Nanobody designs against a DUF2200 domain-containing protein

The starting design is a 125-residue nanobody (VHH) modelled against a DUF2200 domain-containing protein from Candidatus Cryptobacteroides sp. All structures and binding effects here are model predictions, and experiments might show otherwise.

Target: MAVNIFEMAFAKVYPCLIAKAERKGRTRDEVLLVTSWMTGYSPEQLEEMLLSDATYGQFLSGAPAMNPARLDVRGKVCGVQVETIEDPMMRDLRTLDKLVDELAKGWTIEKITGKRI

Starting design: QVQLVESGGGSVQAGGSLRLSCAASGNIDSALVMGWFRQGPGKEREGVASILTKTGSTYYTDSVKGRFTISQDNAKNTIYLQMNSLKPEDTAMYFCAGSDYLLGGLLDPKYYDYWGRGTQVTVSS

Computed backbone of the complex, before any changes:
């Protein structure tokens, strides 16, 4: 049986994204900031979620205000162009992956969040 | 870029143990997930075990739970698979794989970016 990342604990998965950015000299707060931009969760809500039993799927599906500008995020993740992903939940998962990848590559917050519909 | 080299395969009788190693050449520090996969003759490649490298969380396919253990040694850039209580149905080519991105299926080979060449495990009855 394959393990589905959406059923995994947010508290187990999200620190991997934070670590990816921190290894390149970015900060936890910057990862929280781009996540807040994408999802509408406040950094405080994200910190509370890290202490909860929420799944990664609940994190994505429960976002209070997904930013429509996130749909302008483009580029490859895992060999697939994010903008071509049809499943909304998978696209949101990969969009956050891409934002963190951009942080790790040295993009400014302004550049990452400057994309608009 | 990153090359993965598996070792530790071989032949063993049922009930025996083997320990597979996967050594990375190059910089694997960016990997978010590493996994072990296997492919028996005429079968599709299937996930065996995976590990989130930053948190140490581990995941296993049902048929190996309690018998196999995935682990990592960050100092040596090496991932291991300890295989105990081996059965003839565990006979397969075993592959190490990794990804720098968050995955939708931790035991699904289509979500892994880079792969080793494999090491053969043969379990005789």

Residues are numbered sequentially along each chain, without an antibody numbering scheme. The binder's CDR1 and CDR2 lie along a target helix that runs through K12, C16, K20 and R23. In CDR1, D29 meets the target's R23, and L32 rests on its C16 and K20. In CDR2, L52, K54 and T55 cover the same helix from K12 to A19, while Y59 sits on the target's V3 and M8.

CDR3 spans more of the surface. Its D100 makes a backbone hydrogen bond to the target's K20, and Y101 lies against the target's V77, C78 and D101. The binder's L102 nestles among the target's I5, V13 and L17, and its L106 and L107 reach V3 near the target's N-terminus. Each design below is made from, and compared with, the best one so far, called the template.

Design 1. The edit D113W replaces a CDR3 aspartate that only grazes the target's C78. The variant is predicted to bind more loosely, and the template stays. No reliable pose emerges, so the tryptophan's contacts are unknown. A large ring may be hard to accommodate at this edge of the site.

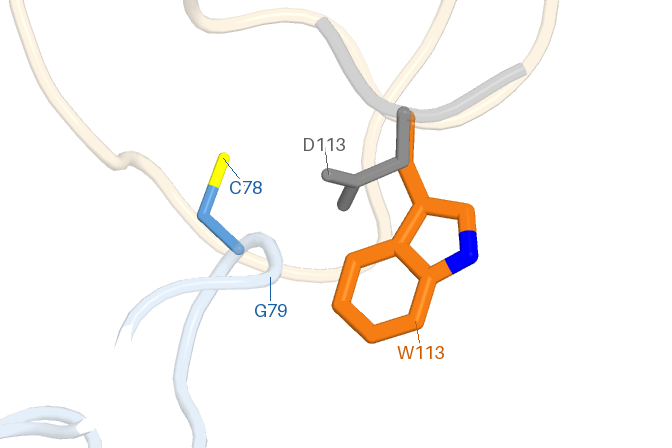
D113W near the target's C78 and G79, with the variant laid onto the earlier design's pose, the old side chain gray, the new one orange and target residues blue. The close-ups each come from a single predicted structure, whose polar contacts are dashed; the text goes by what most predictions agree on, which may be fewer bonds.

Design 2. L103G removes a CDR3 side chain that brushes the target's I5, C78 and R94. The predicted hold is tighter, and this becomes the template. The glycine has only faint contact with the target's I5, M90, L93 and R94. Elsewhere, the binder's Y111 settles against the target's M90, and its D29 trades a backbone hydrogen bond to R23 for a salt bridge. The leucine was burying little, and glycine probably gives the loop the room and flexibility to seat better.

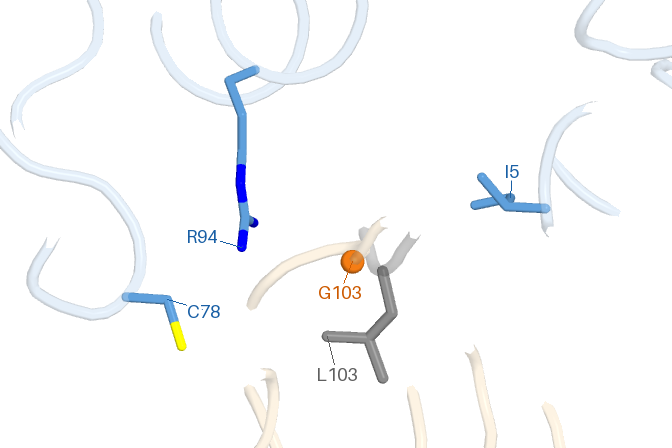
L103G with the target's I5, C78 and R94.

Design 3. L52I alters the CDR2 leucine resting on the target's M8 and C16, and D100G alters the CDR3 residue with a backbone hydrogen bond to the target's K20. This variant should bind far less tightly than the template, and it is dropped. Its placement is too uncertain to read contacts from. Isoleucine branches closer to the backbone than leucine, and a further glycine could slacken CDR3, but the two effects cannot be separated.

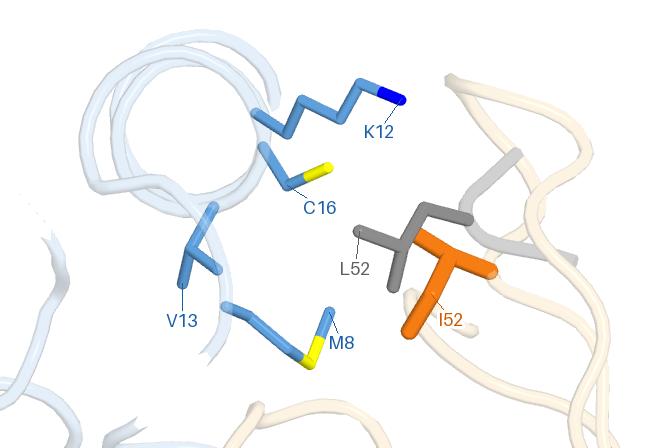
L52I with the target's M8, K12, V13 and C16.

Design 4. D29E, K54A and G105F come together. The binder's D29 has a salt bridge to the target's R23, its K54 lies across C16 and A19, and its G105 scarcely reaches V3. The result is a predicted improvement, and all three edits carry forward. E29 makes a backbone hydrogen bond to R23, A54 keeps the C16 contact, and F105 lies against the target's N4 and M90. The neighboring backbone also rearranges: the binder's G103 now hydrogen bonds to the target's R94 and D97, while L102 gives up its bond to R94 and leans on D97. An aromatic ring on methionine is a plausible gain, as is removing a lysine from beside a positively charged helix, though no single edit can take the credit.

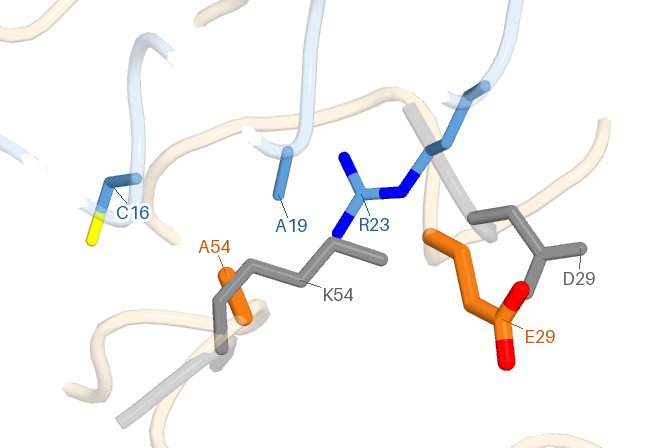
K54A and D29E with the target's C16, A19 and R23.

Design 5. Y111I replaces a CDR3 tyrosine that rests on the target's C78 and R94. The modelled grip is tighter than before, so the edit joins the template. I111 keeps only the C78 contact, and in CDR2, T55 gains a hydrogen bond to the backbone of the target's K12. A smaller side chain may let the binder settle more comfortably, although the local contacts do not explain the gain.

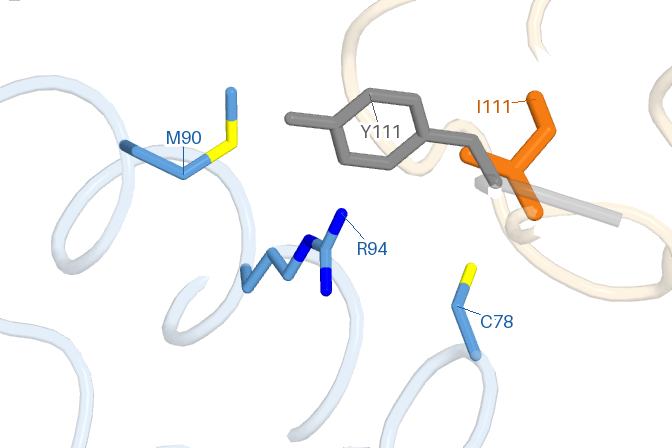
Y111I with the target's C78, M90 and R94.

Design 6. L32M, L102W and F105I change three hydrophobic contacts. The binder's L32 sits on the target's C16 and K20, its L102 on V13, L17 and D97, and its F105 on N4 and M90. The variant behaves as a badly compromised binder in the prediction and is set aside. It has no dependable pose. Tryptophan may be too large for the space that L102 fills, but either of the other edits could contribute.

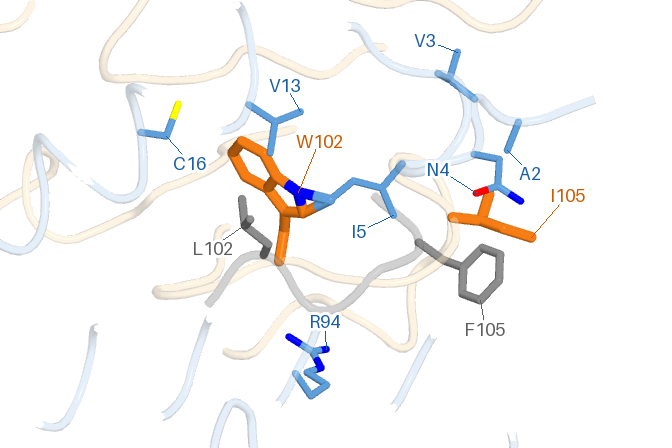
L102W and F105I with the target's A2, V3, N4, I5, V13, C16 and R94.

Design 7. The edits are E29Y, L52F and S99L. In the template, the binder's E29 has a salt bridge to the target's R23, its L52 now rests on V13 and C16, and its S99 just skims C78. Predicted binding is much looser, and none of the edits is kept. Again the binder cannot be placed with confidence. Tyrosine gives up the charge that suits R23, and all three edits add bulk, so several causes are possible.

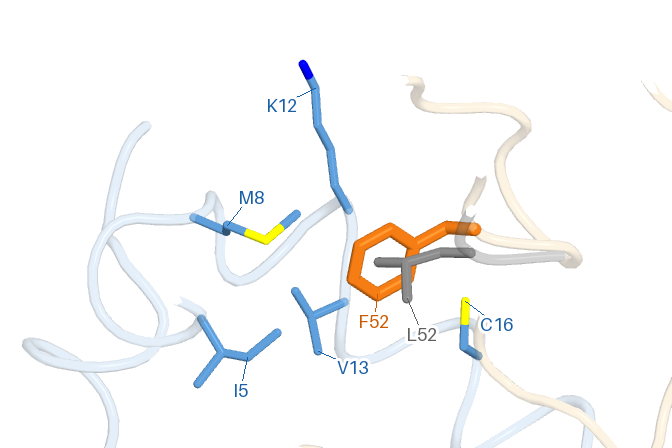
L52F with the target's I5, M8, K12, V13 and C16.

Design 8. Y101S and G103L both fall in CDR3. The binder's Y101 lies against the target's V77, C78, D97 and D101 and hydrogen bonds to D101, while its G103 bonds through the backbone to R94 and D97. The computed hold is far looser, and the template stands. S101 makes only a hydrogen bond to D97, and L103 lacks the glycine's bonds, merely grazing the target's I5 and L93. The binder's E29, L106 and I111 lose packing too. Losing the ring and crowding the backbone could each unseat the loop.

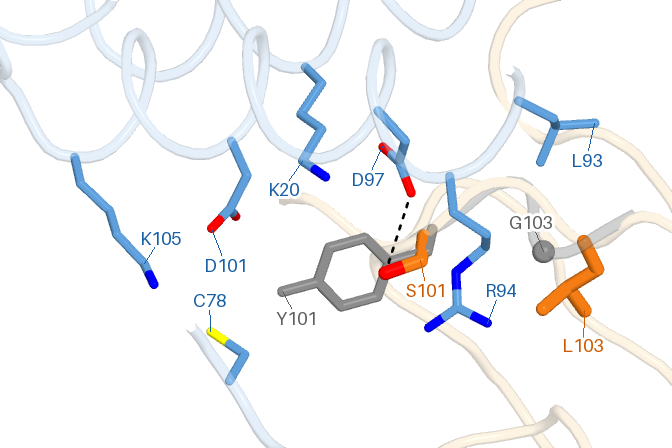
Y101S and G103L with the target's K20, C78, L93, R94, D97, D101 and K105.

Design 9. S30D, A54K and Y101N touch all three CDRs. The binder's S30 is in slight contact with the target's R23, its A54 sits on C16, and its Y101 spans V77, C78, D97 and D101. This variant should bind much less tightly than the template and is discarded. D30 still only brushes R23, and K54 regains the A19 contact. N101 hydrogen bonds to the target's K20 and touches V77 but leaves the rest of the tyrosine's surface, and the binder's L102 loses V13 and D97. With the damage concentrated in CDR3, Y101N is the likeliest cause, though it is not tested alone.

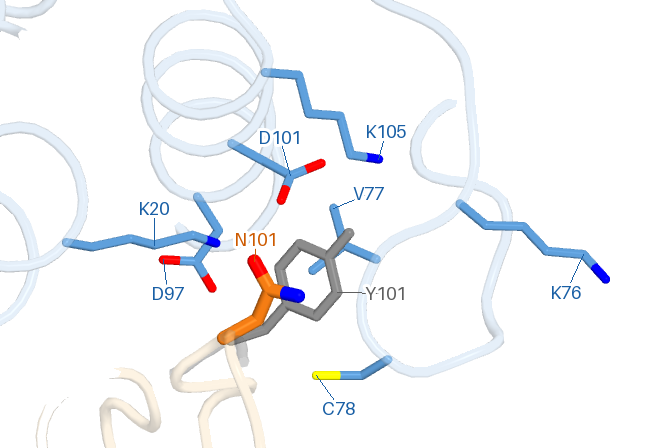
Y101N with the target's K20, K76, V77, C78, D97, D101 and K105.

Design 10. I111N puts a polar side chain where the binder's isoleucine rests on the target's C78. The prediction shows about no change from the template, which keeps I111. N111 hydrogen bonds to the target's R94, apparently an even trade for the lost packing. Since both residues do better than tyrosine, modest size may matter more here than polarity.

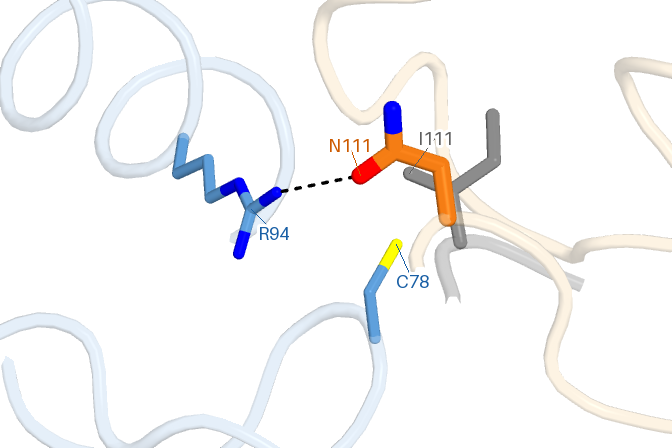
I111N with the target's C78 and R94.

Design 11. G103I adds a branched side chain to the CDR3 glycine whose backbone bonds to the target's R94 and D97. The predicted grip is looser than before, and the glycine stays. I103 loses those bonds and makes only glancing contact with the target's I5, C78 and R94. The binder's L102 recovers its backbone bond to R94, but its Y101 loses the hydrogen bond to D101, F105 leaves M90, and L106 leaves I5. As with leucine, a bulky side chain here seems to hold the loop out of position while adding little contact of its own.

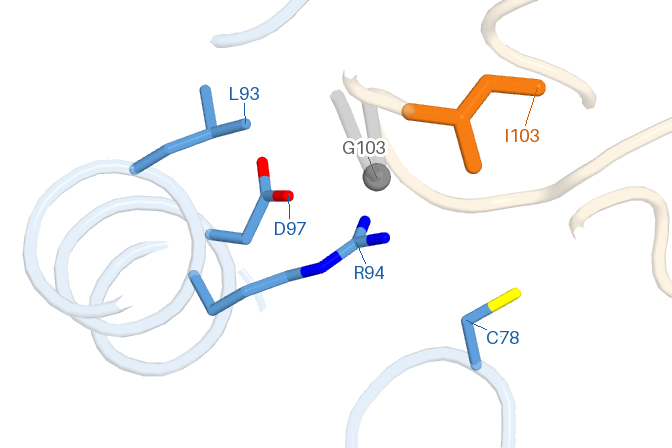
G103I with the target's C78, L93, R94 and D97.

Design 12. Y101S alone removes the binder's ring from the target's V77, C78, D97 and D101. The variant is modelled as a severely compromised binder and is not kept. S101 touches only D97. The binder's G103 loses its bond to D97, and its I111 loses C78, which its D113 now contacts. This edit is therefore enough to produce a loss like that of design 8. The tyrosine probably both covers target surface and braces the loop, and neither serine nor asparagine appears large enough to do so.

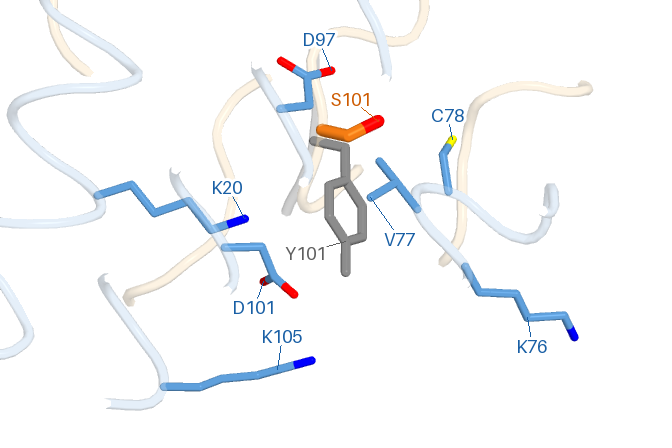
Y101S with the target's K20, K76, V77, C78, D97, D101 and K105.

Design 13. L52V shortens the CDR2 leucine that sits on the target's V13 and C16. The variant is predicted to bind far more loosely, so L52 remains. No trustworthy pose is found. Isoleucine and phenylalanine here also accompany large losses, though only valine is tested alone. The position seems to need leucine's particular reach and shape, and hydrophobicity by itself is not enough.

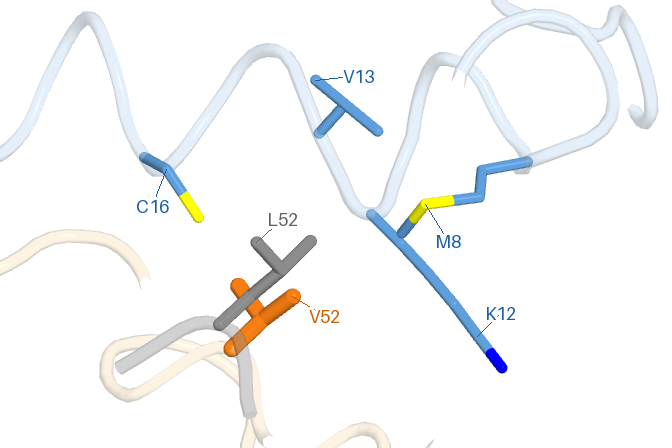
L52V with the target's M8, K12, V13 and C16.

Design 14. L32I moves the branch point of a CDR1 side chain that lies on the target's C16 and K20. The computed hold is tighter, and the edit enters the template. I32 retains only the K20 contact, so the contacts do not account for the gain. Isoleucine may fit the lysine's aliphatic stem better or steady the shape of CDR1.

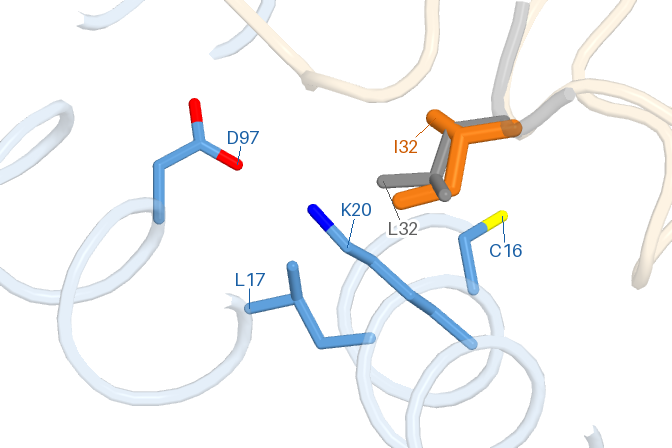
L32I with the target's C16, L17, K20 and D97.

Design 15. S30D and A31F are neighbors in CDR1, where S30 grazes the target's R23 and A31 has no lasting target contact. This variant should bind more tightly than the template, and both edits are adopted. D30 forms salt bridges with the target's R23 and K24, while F31 still makes no steady contact. The binder's Y101 gains a hydrogen bond to the backbone of the target's K76, and its L102 loses contact with I5. Charge pairing is the natural explanation, but D30 makes no such bridges in design 9. F31 or the earlier I32 may help position it, so the credit stays with the pair of edits.

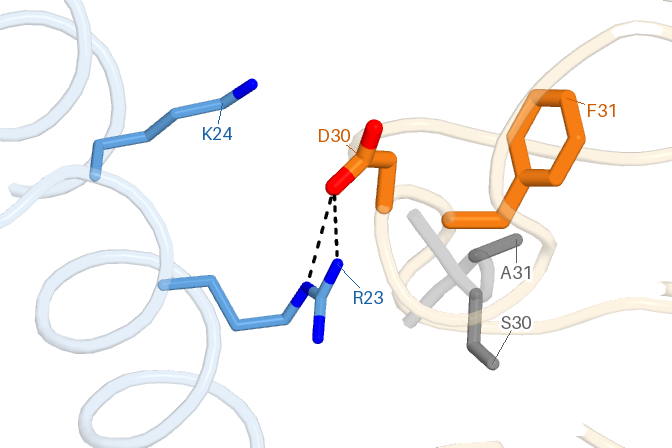
S30D and A31F with the target's R23 and K24.

Design 16. D113E lengthens the CDR3 aspartate that lightly touches the target's C78 and G79. The outcome is essentially no predicted change, and the template keeps D113. E113 rests on C78 and hydrogen bonds to the backbone of G79. These peripheral contacts may only just repay the cost of ordering a longer, more flexible side chain.

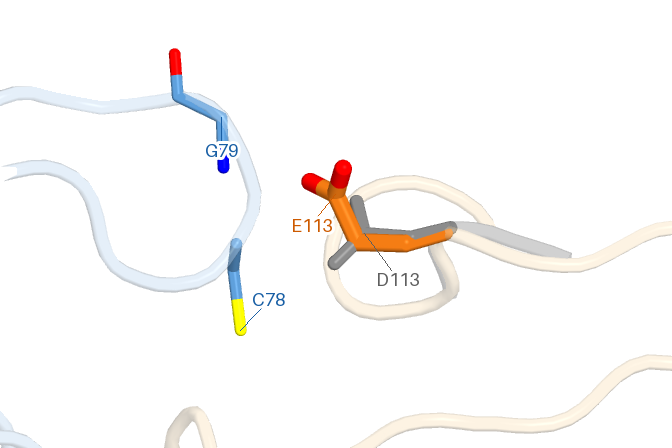
D113E with the target's C78 and G79.

The best overall is design 15, which carries D29E, S30D, A31F, L32I, K54A, L103G, G105F and Y111I. It has a confidently modelled interface and is predicted to bind far better than the starting design.

Final design: QVQLVESGGGSVQAGGSLRLSCAASGNIEDFIVMGWFRQGPGKEREGVASILTATGSTYYTDSVKGRFTISQDNAKNTIYLQMNSLKPEDTAMYFCAGSDYLGGFLLDPKIYDYWGRGTQVTVSS

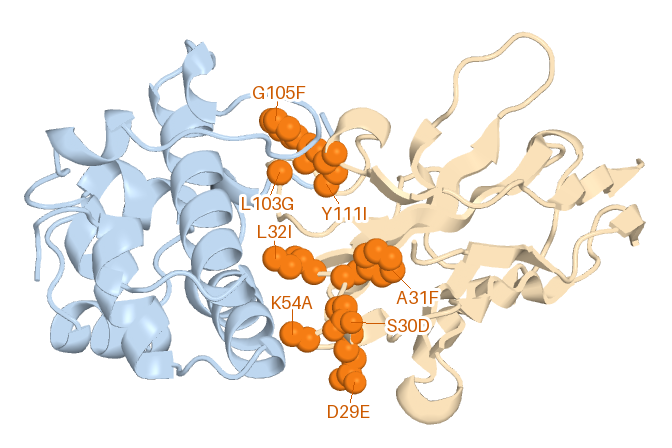
The whole final complex, with the target pale blue, the binder pale orange and the side chains that differ from the start shown as orange spheres.

For this target, the predictions favor an interface built around CDR3. The binder's position 101 wants tyrosine, with its ring across the target's V77, C78 and D97 and hydrogen bonds to D101 and the K76 backbone. Leucine at 102 fits against the target's V13 and L17, and glycine at 103 lets the backbone meet R94 and D97. The binder's F105 covers the target's M1, N4 and M90, while the backbones of G104 and L106 pair with those of the target's I5 and V3.

Along the target's helix, the predictions favor leucine at binder position 52 against C16 and isoleucine at 32 against K20. Acidic residues at 29 and 30 suit the target's R23 and K24, although they, like F31, A54 and F105, are supported only in combination with other edits. Position 111 prefers a medium-sized side chain, polar or not, and 113 accepts either acid.

The predictions argue against small polar residues at binder position 101, bulky ones at 103, valine at 52 and tryptophan at 113. Other replacements at 52 and tryptophan at 102 are also suspect, on less direct evidence.